The binder covered a mostly helical surface on a BLUF domain-containing protein from Phenylobacterium zucineum, with strand and loop residues along its rim. Structures and rankings here were all predicted, and no affinity measurement backed them.

Target sequence: MAPARRTDERPAPALQRLIYASAATPETAADMAGVLDDILQAGRACNAALGVTGALLVCDGWFLQLLEGPKESVRQVYGAVSSDRRHTDLRLIENRPAAVRQFGDWSLCCGVFRPDDEAFAGEPAMRDGFRPETLTPASSLGLLSILRDLQHGAGAGGLDSARPAA

Starting design, a 67-residue minibinder: MSTVEILRLKKRGKRVYLVLVTDEEGEITMYKFYLEGSEEEGKKKILEFADKNFTEENKEKLKKLLQ

Co-folded model of the target and the binder:
Amino acid sequence: MAPARRTDERPAPALQRLIYASAATPETAADMAGVLDDILQAGRACNAALGVTGALLVCDGWFLQLLEGPKESVRQVYGAVSSDRRHTDLRLIENRPAAVRQFGDWSLCCGVFRPDDEAFAGEPAMRDGFRPETLTPASSLGLLSILRDLQHGAGAGGLDSARPAA
Amino acid sequence: MSTVEILRLKKRGKRVYLVLVTDEEGEITMYKFYLEGSEEEGKKKILEFADKNFTEENKEKLKKLLQ
Repeated sequence: MAPARRTDERPAPALQRLIYASAATPETAADMAGVLDDILQAGRACNAALGVTGALLVCDGWFLQLLEGPKESVRQVYGAVSSDRRHTDLRLIENRPAAVRQFGDWSLCCGVFRPDDEAFAGEPAMRDGFRPETLTPASSLGLLSILRDLQHGAGAGGLDSARPAA
Repeated sequence: MSTVEILRLKKRGKRVYLVLVTDEEGEITMYKFYLEGSEEEGKKKILEFADKNFTEENKEKLKKLLQ
């Protein structure tokens, strides 16, 4: 049986980072918990298989997502995301080469926030609800980093929704 | 030409300022500051860090954002 891959000749993979926002459809918003369970189960498996890492922030009916990995893998995952009927109004914020993974420990780090969550109290993008049109690549990464901080407590692994620690 | 942005957030009741520097190639560096005490004392600590660690251009951009 021929080996599927040769590890001794593998160059360091070039990384692509993709950040986008999208609106949950009304049906998705009506059952966000159920839809997220499905997204996380399938998304984590797909990402792991393709060497993709990332994060998903959910707030006020919007998704903000980051994908990191080999360029072809990121393209494949984004293709599936683009055709997913559970959201609309897809807005690409960043698609470029990246030097390092920001979420390398997670196939998909996820957090769900209320619009009035204290974490965002001083942030203009969150003042009157989540407004993705005001986001830059830097501010998107900054908001997503909150998920990483919340997950670094006990049990970090990207499986739980972000919540204030007890 | 690089850009500098700030996010003013909270984590577990503590104020956190994220200073985000995007270089000319689009690479983002994030500096995290936990602010204790007054807003003005926190800004002073951020600027002291920037005096030692930022280019003059980025330090000036940061000063304008913190005013």

Three binder strands faced the target's helix from P137 to L150, reaching its E118–E123 segment on one side and R96–A99 on the other. Each round compared an edited binder with the reference, the best design up to then.

## Round 1: positions 7 and 27

L7Q with E27Q ranked far worse, so the starting design remained the reference. Binder L7, on the first strand, had packed against target E123, S139 and G142, while E27, on the third, had hydrogen-bonded to the backbone of target A99. The glutamines made one site polar and neutralized the other. No reliable complex was predicted, leaving either edit a possible cause.

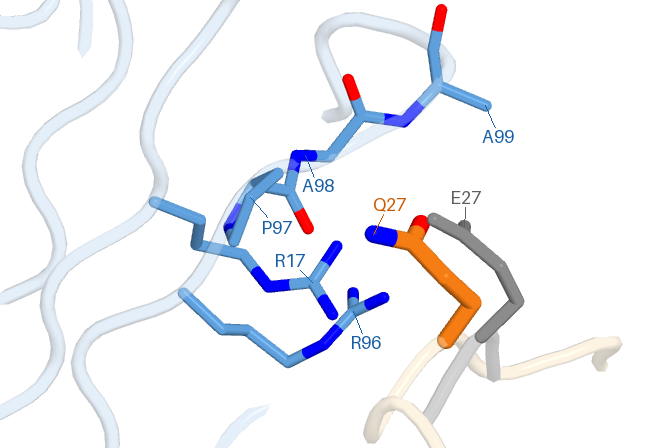
E27Q overlaid on the reference pose near target R96 and A99, with the old side chain gray, the new one orange and target residues blue. These views use one predicted model apiece and draw its polar contacts as dashes; only those that persist from model to model count as bonds in the text.

## Round 2: positions 11 and 20

Pairing K11R with L20N gave a far worse ranking and no dependable pose. Binder K11 had rested against target D149, and L20, on the second strand, against target A138. Since arginine kept the charge, putting a polar amide against alanine's methyl group seemed the likelier problem.

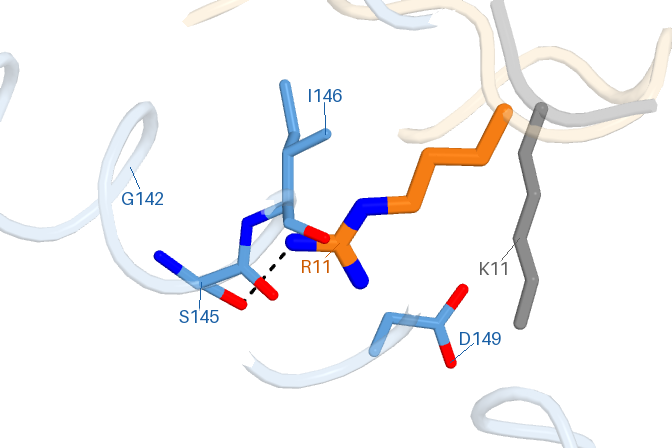
K11R beside target I146 and D149.

## Round 3: positions 7 and 8

The design with L7Y and R8K also ranked far worse, its placement uncertain. Binder R8 had only grazed target G122 and E123, and lysine preserved its charge. Tyrosine may have been too bulky for the space leucine filled against target S139 and G142.

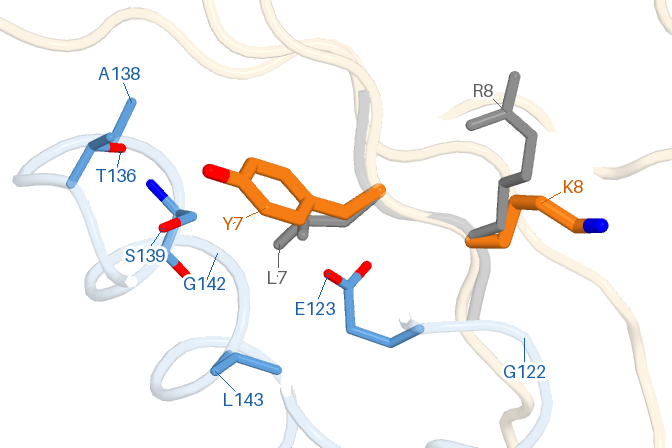
L7Y and R8K overlaid on the reference pose near target E123, S139 and G142.

## Round 4: positions 5 and 20

E5T and L20Y together ranked far worse. Binder E5, on the first strand, had hydrogen-bonded to target T136 and packed against it. Threonine might not have reached that far, and tyrosine might have crowded target A138, but no trustworthy pose was available to check either idea.

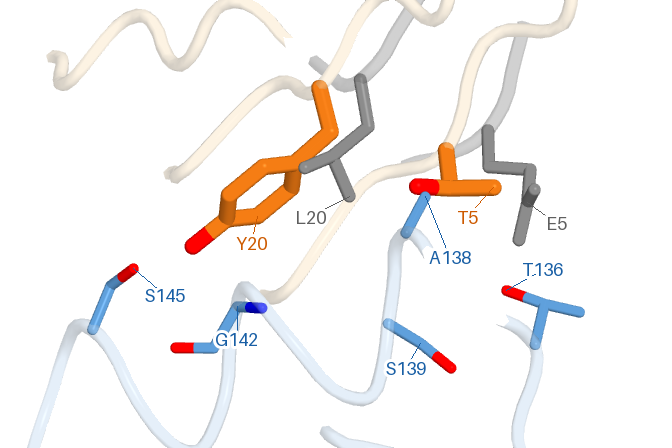
L20Y and E5T near target T136, A138 and G142.

## Round 5: positions 20 and 25

With L20P and E25L, the binder ranked far worse and was not convincingly docked. Proline lacks a backbone NH and could have distorted the strand that met target A138. Binder E25, in a loop, had bonded to target R96 through its backbone, which leucine could in principle still have done.

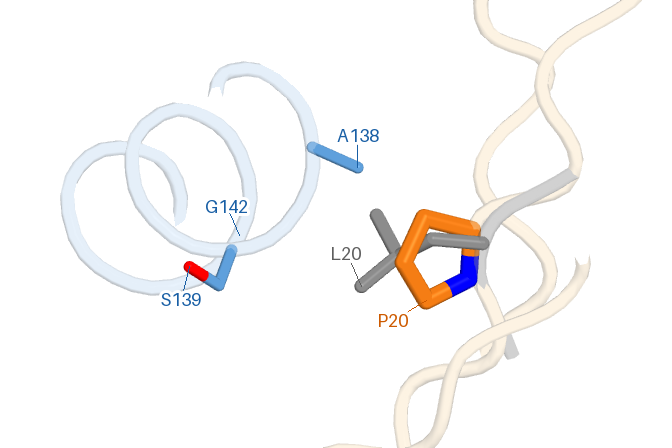
L20P overlaid on the reference pose near target A138, S139 and G142.

## Round 6: positions 7 and 18

L7R plus L18N ranked far worse than the reference. Both binder leucines had lain against target G142, L18 reaching it from the second strand. Glycine leaves a shallow hollow on a helix that nonpolar side chains can cover, so charged and polar replacements plausibly explained the lack of a credible complex.

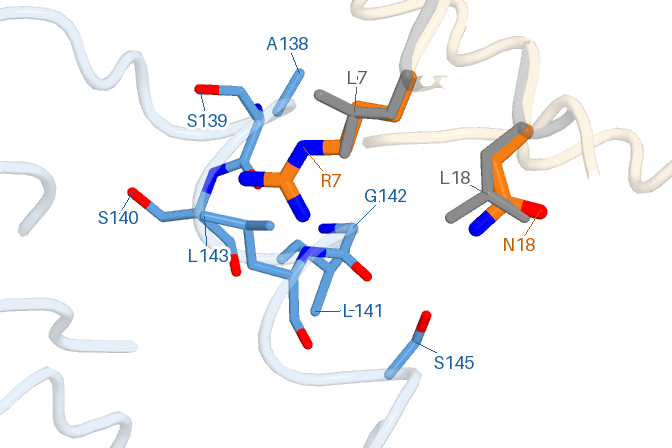
L7R and L18N overlaid on the reference pose around target S139, G142 and L143.

## Round 7: positions 5 and 12

A far worse ranking followed E5M and R12K, again without a settled pose. Binder R12, in a loop, had made only glancing contact with target E118, and its edit was conservative. Methionine kept a long side chain at position 5 but gave up the carboxylate, and presumably the hydrogen bond to target T136.

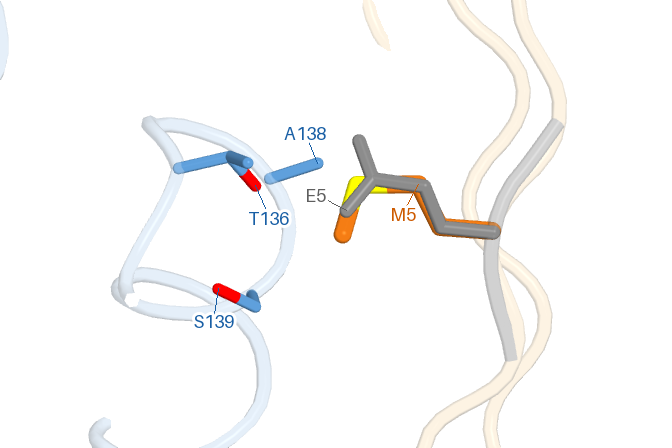
E5M overlaid on the reference pose near target T136, A138 and S139.

## Round 8: positions 28 and 30

I28M combined with M30A ranked far worse. On the binder's third strand, I28 had nestled against target P137, A138 and L141, and M30 against S145. Trading a branched, strand-favoring residue for a flexible one while trimming its neighbor may have loosened that packing, though the prediction was too uncertain to show it.

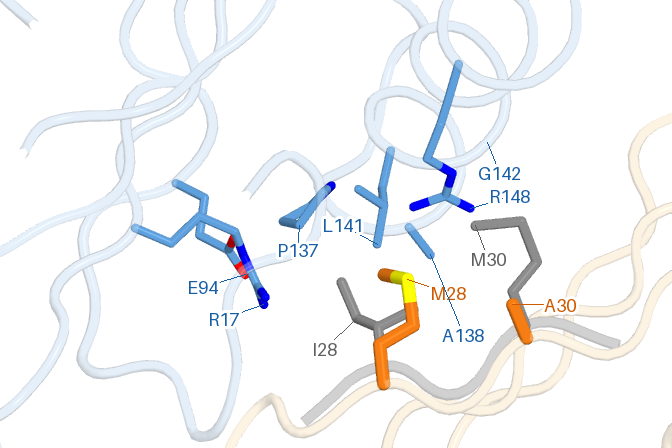
I28M and M30A overlaid on the reference pose near target P137, A138 and L141.

## Round 9: positions 10 and 27

The K10L and E27L variant ranked far worse, with no clear binding mode. Binder K10, on the first strand, had lain against target E118 and shared a backbone hydrogen bond with A119. The leucines removed a positive charge beside that glutamate and the carboxylate near target A99, and either loss could have mattered.

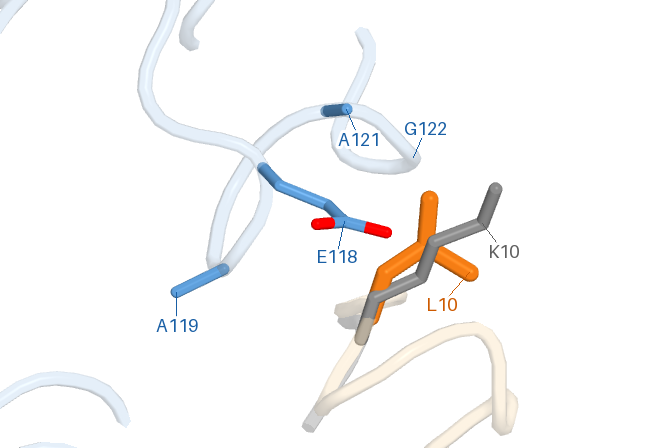
K10L beside target E118 and A119.

## Round 10: positions 20 and 28

Introducing L20D and I28Q left the design ranked far worse and its position unresolved. Both original binder residues had touched target A138, with I28 also covering P137 and L141. Burying an acid and an amide on that nonpolar patch would probably have cost them their bonds to water with little in return.

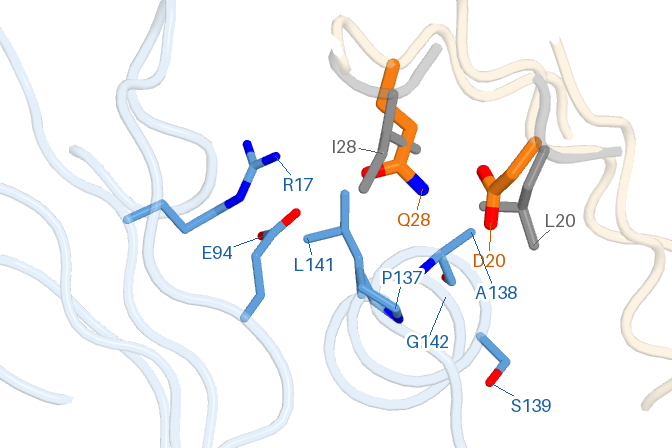
I28Q and L20D overlaid on the reference pose near target P137, A138 and L141.

## Round 11: positions 10 and 27

K10E alongside E27D ranked far worse. The first edit put a negative charge where lysine had met target E118, inviting repulsion. The second kept the acid but shortened it, perhaps beyond reach of target A99's backbone. Neither explanation could be checked, as no firm pose emerged.

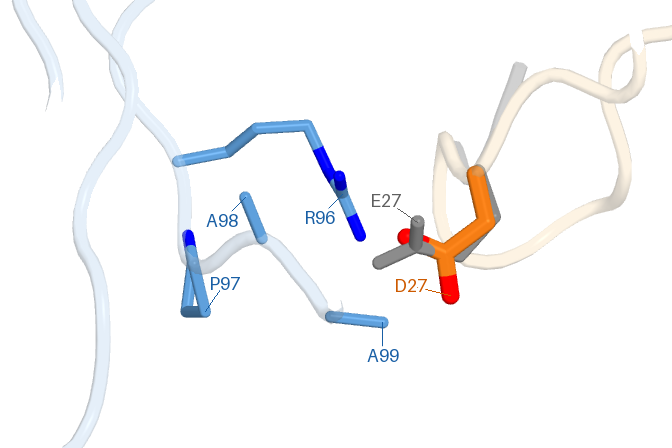
E27D overlaid on the reference pose near target R96 and A99.

## Round 12: positions 5 and 22

E5R and T22P ranked far worse and yielded no convincing complex, so the starting design was still the reference. Arginine reversed the charge of target T136's hydrogen-bond partner. Binder T22 had scarcely brushed target A138, but proline there could have disrupted the second strand.

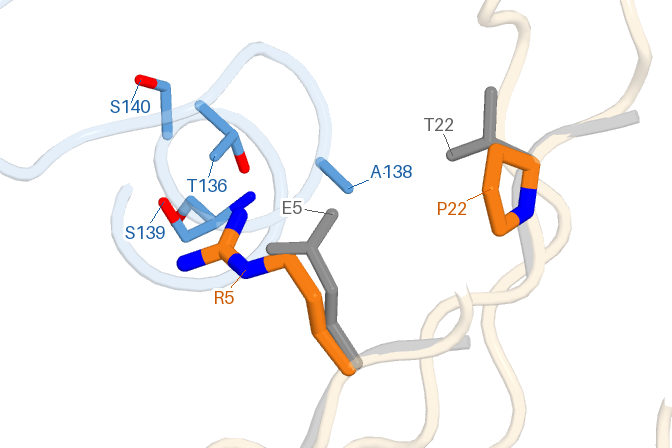
E5R and T22P overlaid on the reference pose near target T136 and A138.

## Round 13: positions 10 and 14

K10R with K14R ranked better, and both edits passed into the new reference. Binder R10 kept lysine's packing on target E118 and its backbone bond with A119, and now packed against A119 too. Arginine's broader end may have covered more surface while staying positive beside the acid. Position 14, on the second strand, made no lasting target contact before or after. The pose also shifted, so the gain could not be assigned to R10 alone.

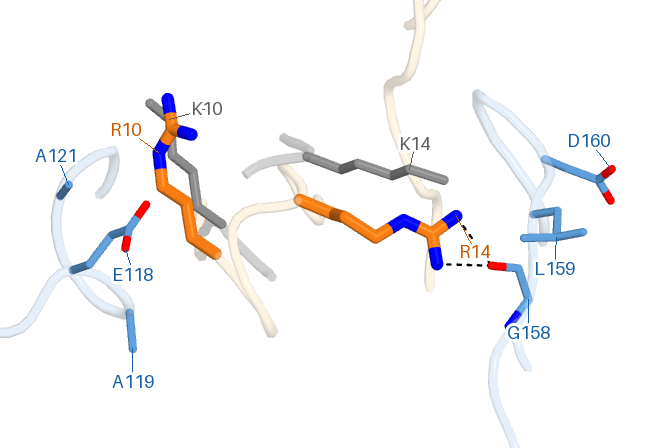
K10R and K14R with target E118, A119 and G158–D160.

## Round 14: positions 28 and 30

Against the updated reference, I28T and M30K ranked far worse and gave no reliable pose. Threonine kept isoleucine's branching but offered less nonpolar surface to target P137, A138 and L141. Lysine, replacing the methionine on target S145, may also have been repelled by nearby target R148.

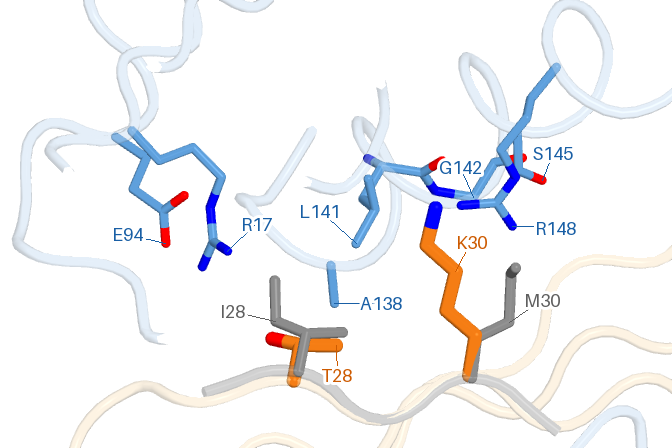
M30K and I28T overlaid on the reference pose near target L141, S145 and R148.

## Round 15: positions 11 and 30

The pair K11L and M30E ranked better and was carried forward. Binder K11 had packed against target D149 and, in this reference, formed a salt bridge with it. Leucine gave up the bridge but touched both D149 and the nonpolar I146. Where M30 had simply packed on target S145, glutamate hydrogen-bonded to it and formed a salt bridge with R148. Both residues seemed well matched to their surroundings, though neither edit was tried alone.

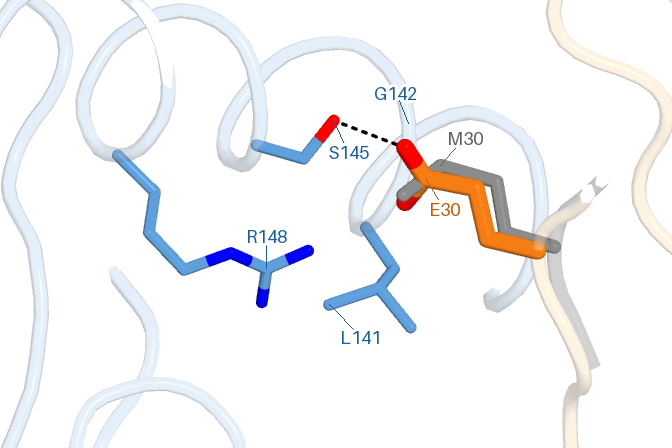
M30E beside target S145 and R148.

## Round 16: positions 1 and 45

M1S and K45E ranked far worse, and the reference stayed unchanged. Neither binder M1, at the chain's start, nor K45, in its first helix, had held a steady target contact. The contacts therefore did not explain why the pose became uncertain, which was also reason to treat the explanations for earlier losses cautiously.

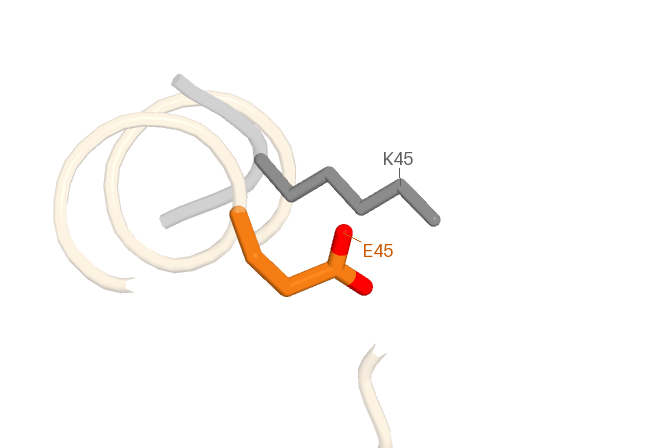
K45E overlaid on the reference pose, with no target residue near enough to draw.

## The resulting design

The best design was the round 15 variant, carrying K10R, K11L, K14R and M30E. It ranked far better than the start, with a confidently predicted interface.

Final sequence: MSTVEILRLRLRGRRVYLVLVTDEEGEITEYKFYLEGSEEEGKKKILEFADKNFTEENKEKLKKLLQ

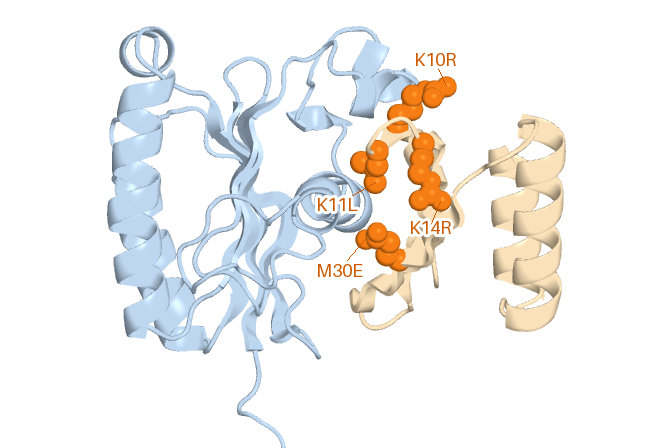
The final complex, with the target pale blue, the binder pale orange and side chains differing from the start as orange spheres.

## What the predictions favored

The predictions favored a nonpolar center along the target helix. Binder L7 covered target S139, G142 and L143, L18 and L20 met G142, and L20 and I28 met A138, with I28 extending to P137 and L141. Binder L9 and L11 shared target I146.

Around that center, the preferred design had matched polar partners. Binder E5 bonded to target T136, E27 to R96 and A99, E30 to S145 and R148, and K32 to D149. Binder R10 lay against target E118, and R12 bonded to the backbone of L150. The binder's own backbone at R8, R10 and E25 engaged target E123, A119 and R96, respectively.

Because edits always came in pairs, the warnings for single positions remained inferences. The predictions disfavored designs with polar or aromatic replacements for the central leucines, any tested substitute for I28, E5 or E27, proline in the second strand, or like charges near target E118 and R148. They favored medium-sized aliphatic side chains against the helix, a positive residue at binder position 10 and long acidic side chains at 5, 27 and 30.